Student: How does a binder grip a helical surface where greasy side chains lie among charged ones? The target is the flagellar protein FlgN from Gammaproteobacteria, and the binder is an 89-residue miniprotein.

Target: MNPAAQQIARKLEEGIGLAERLLQALADERTALESGNPEPLREAAARKESLFPSLQRLESELRALLPQPGSHTEALQRLDTSGRLAARHAQLRALLERCAHQNRINGGIVELSQRHIRQSLAILRGNLGPTEGTYDPRGRLHTDSTGHLLSKA

Starting binder: NFIRRYGRDKIKLRLLKVEARSLFAEIVEFKKSSGNPPERKEEIKEFKEALKRFIETVEEFIKTSENKEEVEELKEEAKEALELLEKLE

Folding the sequences together gives this model.
């Protein structure tokens, strides 16, 4: 068994485990964002904080072990003709794509929070009411002044 | 990719924005209810204390944040909410 192939296999297994835990933390974050419950949100944030440094280090280490230009799949197939390394690498990539997708969804929910913060300040100033249309001074309101827009985001 | 660029700092910032959103929404609901003066005074006190604690948290985060401008904006929004709440008295 090739020592370089063994090293890569261990890093891929570690990476898959870390990526699965990150995906779960991102899913839990989304649930907490949608429910408005701050305690699960803090817990999901703590898990992300513990996982990202390990994933960042692992990604750098894997990058250093694989050829920069060209197909990582082909390089892995040359190192292990069974195809298991290439399959594990593809599994890791798919997990990280799912994480990136979930993180983009969660980021969009947070951007709505920033808009609601600004809307809340406008309401507290007592001059505009609960409109999303800050570019239109007439305000075409279809929402009440309670801020229920957060639940529909 | 997002692993390399998404850091601890952005995680904390996301949490603070959601906490601010929740707190400001509660204050807005309070303003709309136009309640009984004795209960209103105690609720205003509680909201002011919550805003002050939030501002303290944000000020501590600014010291180490890589997103200082965004964190400063959040602090100023919380300070404005505090000032506006004082006007409801």
């Amino acid at each position: 068994m090739n020592p370089a192939a063994q090293q890569i296999a261990r890093k891929l297994e570690e990476g898959i485990g870390l990526a699965e835990r990150l995906l779960q933390a991102l899913a839990d974050e989304r649930t907490a964002l949608e429910s408005g419950n701050p305690e699960p949100l803090r817990e999901a944030a703590a898990r992300k904080e513990s996982l990202f440094p390990s994933l960042q280090r692992l990604e750098s280490e894997l990058r250093a072990l694989l050829p920069q230009p060209g197909s990582h799949t082909e390089a892995l197939q040359r190192l292990d003709t069974s195809g298991r390394l290439a399959a594990r690498h593809a599994q890791l990539r798919a997990l990280l794509e799912r994480c990136a997708h979930q993180n983009r969804i969660n980021g969009g929910i947070v951007e709505l929070s920033q808009r609601h913060i600004r809307q809340s300040l406008a309401i507290l100033r007592g001059n505009l009411g609960p409109t999303e249309g800050t570019y239109d001074p007439r305000g075409r309101l279809h929402t009440d002044s309670t801020g229920h827009l957060l639940s529909k985001a | 990719n997002f692993i390399r660029r998404y850091g601890r700092d952005k995680i904390k910032l996301r949490l603070l924005k959601v906490e601010a959103r929740s707190l400001f929404a509660e204050i807005v609901e309070f303003k709309k209810s136009s309640g009984n003066p004795p209960e209103r005074k105690e609720e205003i006190k509680e909201f002011k204390e919550a805003l002050k604690r939030f501002i303290e948290t944000v000020e501590e985060f600014i010291k180490t944040s890589e997103n200082k401008e965004e964190v400063e904006e959040l602090k100023e929004e919380a300070k404005e909410a505090l000032e506006l709440l004082e006007k409801l008295e």

Tutor: It has to cover nonpolar patches without stranding polar groups. Every structure and binding effect here is a prediction from modelled interfaces, with nothing measured. Each step mutates the best binder so far, called the reference.

Student: What do F2L, in the opening loop, and K17M, in helix 1, do?

Tutor: Predicted binding is about the same, so the reference stays. F2 lies against target F52, C99, A100 and N103, whereas leucine meets L55 and L96 in a shifted pose. Methionine keeps the contact with target V110 and adds Q114. Gains and losses may cancel.

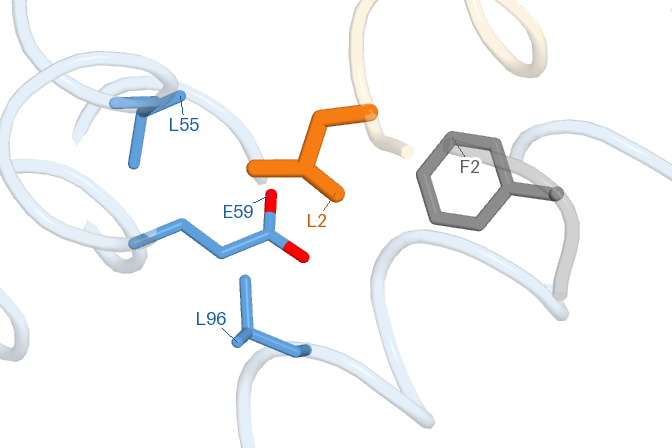
F2L near target L55 and L96, with the old binder laid onto the new pose, the old side chain gray, the new orange and target residues blue. Only one of the repeated predictions is pictured each time, with dashes for its possible hydrogen bonds; a bond that most other predictions lack is treated as absent in the text.

Student: And F2Y with R21V, in helix 1?

Tutor: That pair ranks far worse. Tyrosine settles against target L96, E97 and A100 as the pose shifts. Valine still touches target S113 and I117 but loses arginine's hydrogen bond to H116. This step cannot apportion the blame.

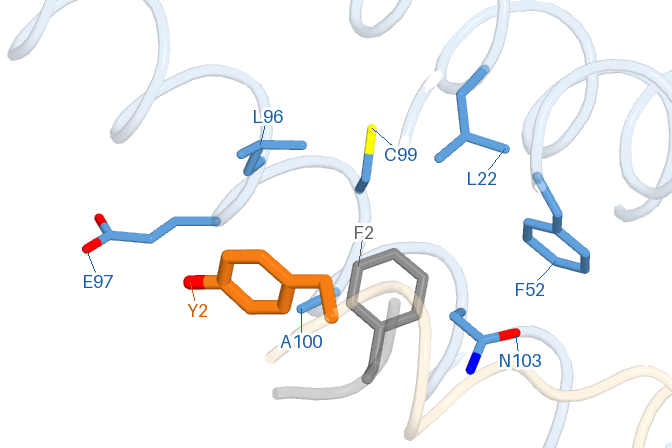
F2Y with target F52, L96, E97 and A100.

Student: What about R14T alone, in helix 1?

Tutor: It is expected to reduce affinity. R14 forms a salt bridge with target E29, hydrogen-bonds to N103 and rests against N106 and V110. Threonine, short and uncharged, keeps only V110, which suggests that the polar links matter.

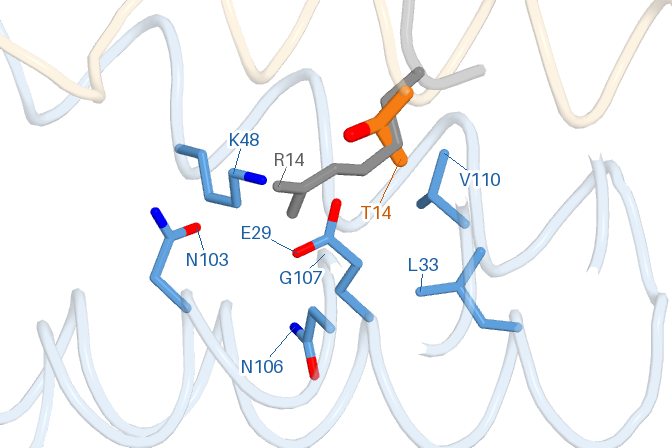
R14T with target E29, N103, N106 and V110.

Student: Suppose E19R in helix 1 comes with E77R in helix 3?

Tutor: The calculation disfavors them. Position 19 trades a salt bridge with target R42 for a like-charge encounter. Position 77 loses target Q114 and I117 and sits near R125. Repulsion at either place is plausible.

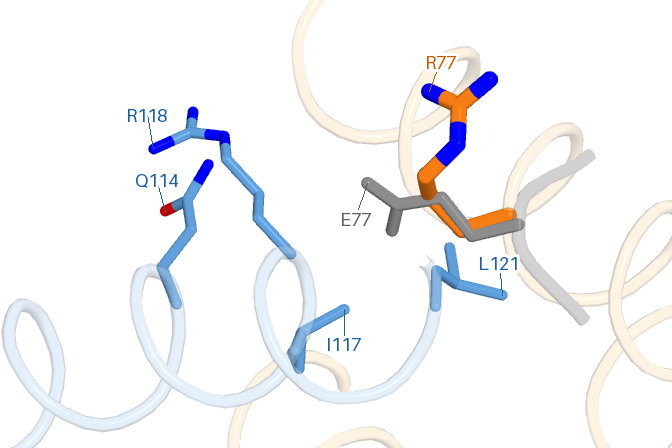
E77R with target Q114, I117, R118 and L121.

Student: How do E19W and V28S, both in helix 1, fare?

Tutor: Predicted binding is weaker. Tryptophan gives up the bridge to target R42 and finds no lasting partner. Serine keeps target S120 and I123 but loses L124, a leucine that valine probably covers better. Either loss could be responsible.

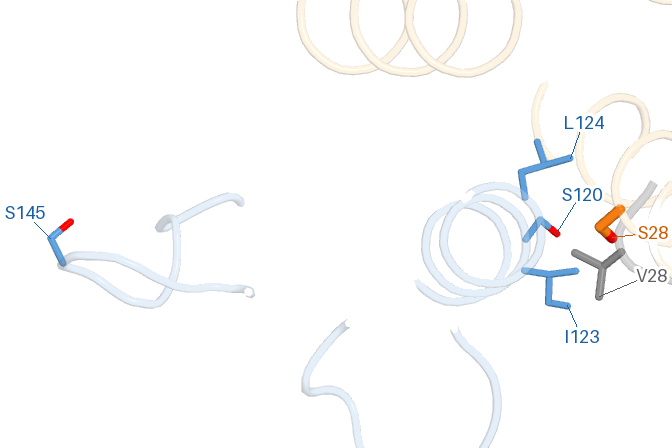
V28S with target S120, I123 and L124.

Student: What happens with E29R, in the binder's helix 1?

Tutor: The ranking hardly moves, and the mutation is not kept. Neither side chain has a stable contact with the target, which may be why reversing the charge is tolerated.

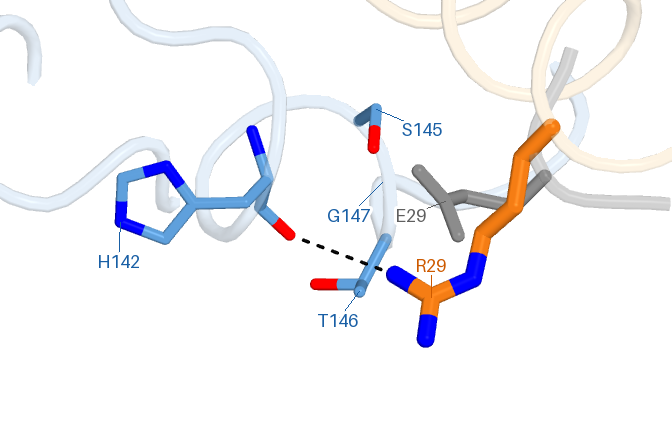
Binder E29R with target H142, S145 and T146.

Student: Back at position 14, what does R14F do?

Tutor: It is strongly disfavored by the calculation. Like threonine, phenylalanine retains only target V110, and the pose shifts. Nonpolar bulk apparently cannot replace arginine's bonds to target E29 and N103.

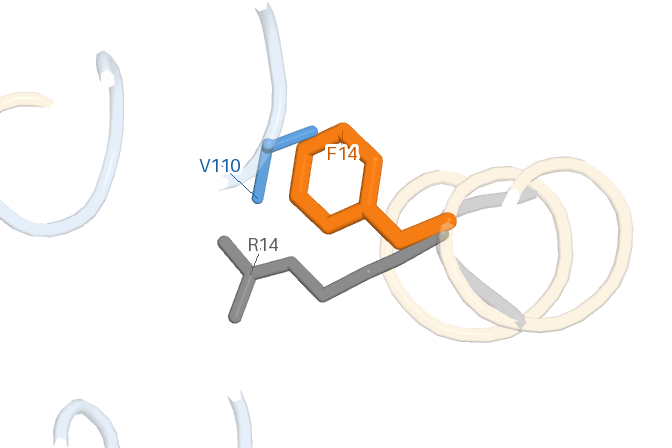
R14F beside target V110, with the old binder laid onto the new pose.

Student: And F2I with A25V, in helix 1?

Tutor: They rank worse. Isoleucine holds none of phenylalanine's contacts, and neighbouring binder I3 lets go of target F52, L55 and Q56. Position 25 only grazes target S120 either way, so the loop is the likelier cause, though it isn't isolated.

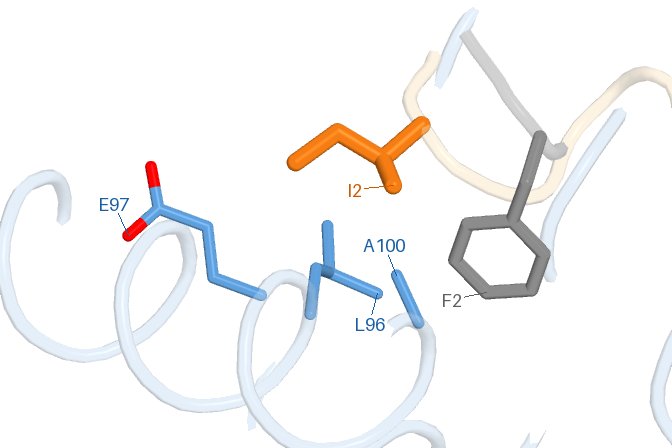
F2I with target L96, E97 and A100, the old binder laid onto the new pose.

Student: What comes of K12E and L15A, in helix 1?

Tutor: They are expected to enhance affinity, and both enter the reference. K12 has no regular partner, but glutamate forms a salt bridge with target R42. Alanine touches target P38 and R42, where leucine touches L41 and R42. The pose shifts: binder R21 gains a hydrogen bond to the backbone of target L33, while binder F2 leaves C99, A100 and N103. Charge pairing, a smaller side chain letting the helix resettle, or both may account for the gain.

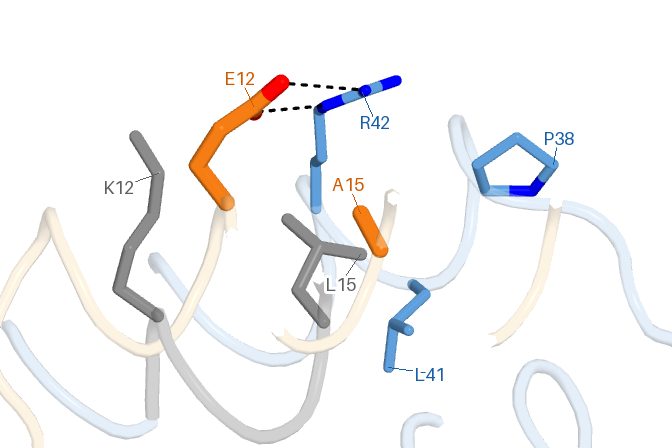
L15A and K12E with target P38, L41 and R42.

Student: How about Y6L and G7Y, in the opening loop?

Tutor: Against the new reference, predicted binding is weaker. Position 6 has no persistent contact before or after. Tyrosine at 7 lies against target E49 and F52, where glycine merely brushes E49, and binder A15 loses target P38. These contacts don't clearly explain the decline.

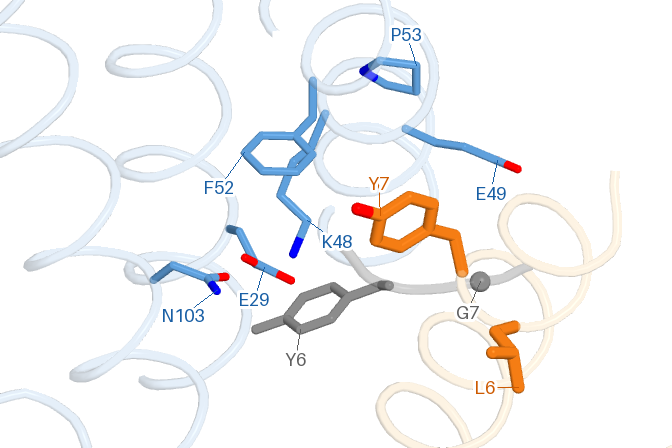
G7Y and Y6L with target K48, E49 and F52.

Student: What does R21V do by itself?

Tutor: It ranks far worse. Valine touches target S113, H116 and I117, but cannot make arginine's hydrogen bonds to S113 and the L33 backbone. The pose shifts, suggesting that those bonds help position the helix.

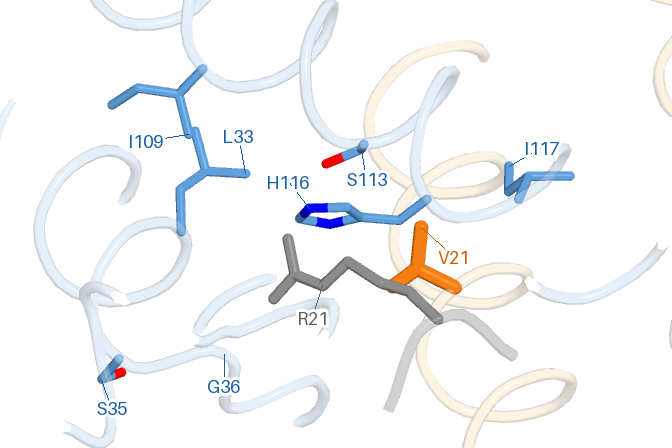
R21V with target L33, S113, H116 and I117.

Student: And R21F, together with R5K in the loop?

Tutor: Predicted binding is much weaker. Position 5 makes no sustained contact in either form. Phenylalanine reaches more target residues than arginine, including T146 and L150, yet lacks both hydrogen bonds. Extra packing seems a poor substitute.

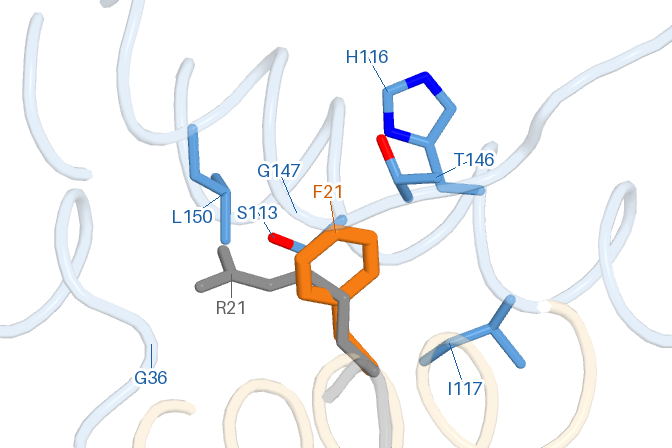
R21F with target S113, H116, I117, T146 and L150.

Student: What about E77T and L84D, in helix 3?

Tutor: They are expected to reduce affinity sharply, and the binder adopts a different pose. Threonine loses target Q114, I117 and L121, and touches R118 without glutamate's salt bridge. Aspartate pairs with target R125 but abandons L124. The new bridge apparently cannot offset the combined losses.

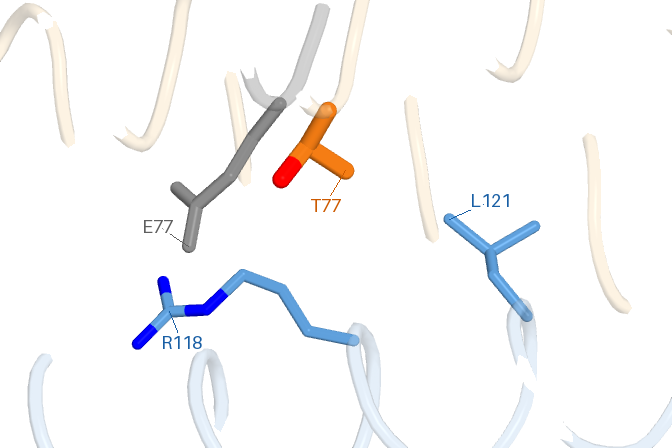
E77T with target R118 and L121, the old binder laid onto the new pose.

Student: How does F2Y fare alongside R21P?

Tutor: The calculation heavily disfavors it, and the placement is too uncertain for contacts to be read. Proline removes arginine's hydrogen-bonding group and tends to disrupt helices, a plausible cause, although F2Y may contribute.

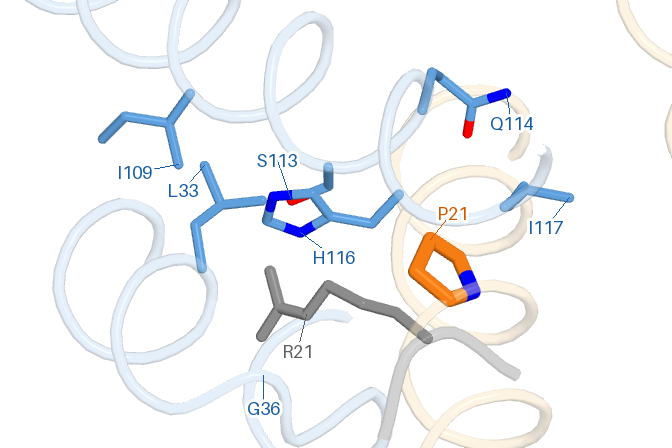
R21P with target L33, S113 and H116.

Student: What does E77Q do alone?

Tutor: It ranks better and joins the reference. Glutamine preserves the hydrogen bond to target Q114 and the packing against I117 and L121, while losing the salt bridge to R118. The contacts alone don't explain the gain. Perhaps a neutral side chain with glutamate's reach costs less to bury beside those nonpolar residues.

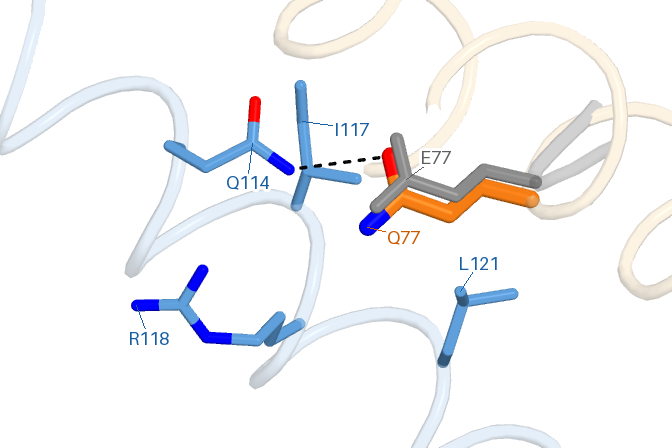
E77Q with target Q114, I117, R118 and L121.

Student: And R21V with K32F, in helix 1?

Tutor: Predicted binding is far weaker, so neither is kept. In this reference, R21 hydrogen-bonds to target S113 and the backbones of L33, E34 and G139, and valine forfeits all of those bonds. Position 32 moves from target P130 to I123. Given its earlier result alone, R21V is the likely cause.

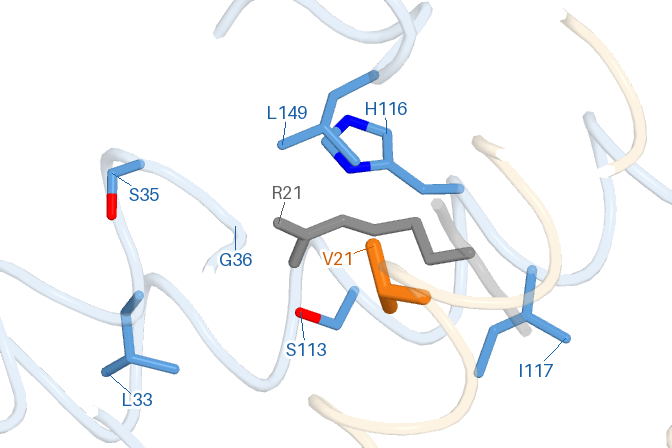
R21V with target L33, S113, H116 and I117.

Student: Which design comes out best overall?

Tutor: The one carrying K12E, L15A and E77Q, which ranks far better than the start and has a confidently predicted interface.

Final binder: NFIRRYGRDKIELRALKVEARSLFAEIVEFKKSSGNPPERKEEIKEFKEALKRFIETVEEFIKTSENKEEVEELKEQAKEALELLEKLE

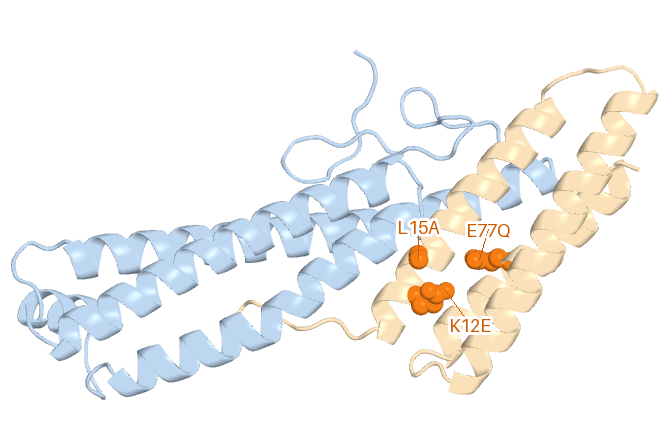
The final complex, with the target pale blue, the binder pale orange and the side chains from K12E, L15A and E77Q as orange spheres.

Student: So what does this target want from a binder?

Tutor: The predictions favor arginine at binder position 14, pairing with target E29, and at 21, hydrogen-bonding to target S113 and nearby backbone. They favor glutamate at 12 together with alanine at 15, both facing target R42, and glutamine at 77 beside target Q114. Binder F24, I27, V28 and L84 cover the target's nonpolar stretch of I117, L121, I123 and L124, so hydrophobic side chains look suitable there, though no single mutation tests this.

The calculation disfavors trading either arginine for a short or nonpolar residue. Paired mutations also caution against positive charges facing target R42 or R125, small polar residues beside target L124, and proline within helix 1.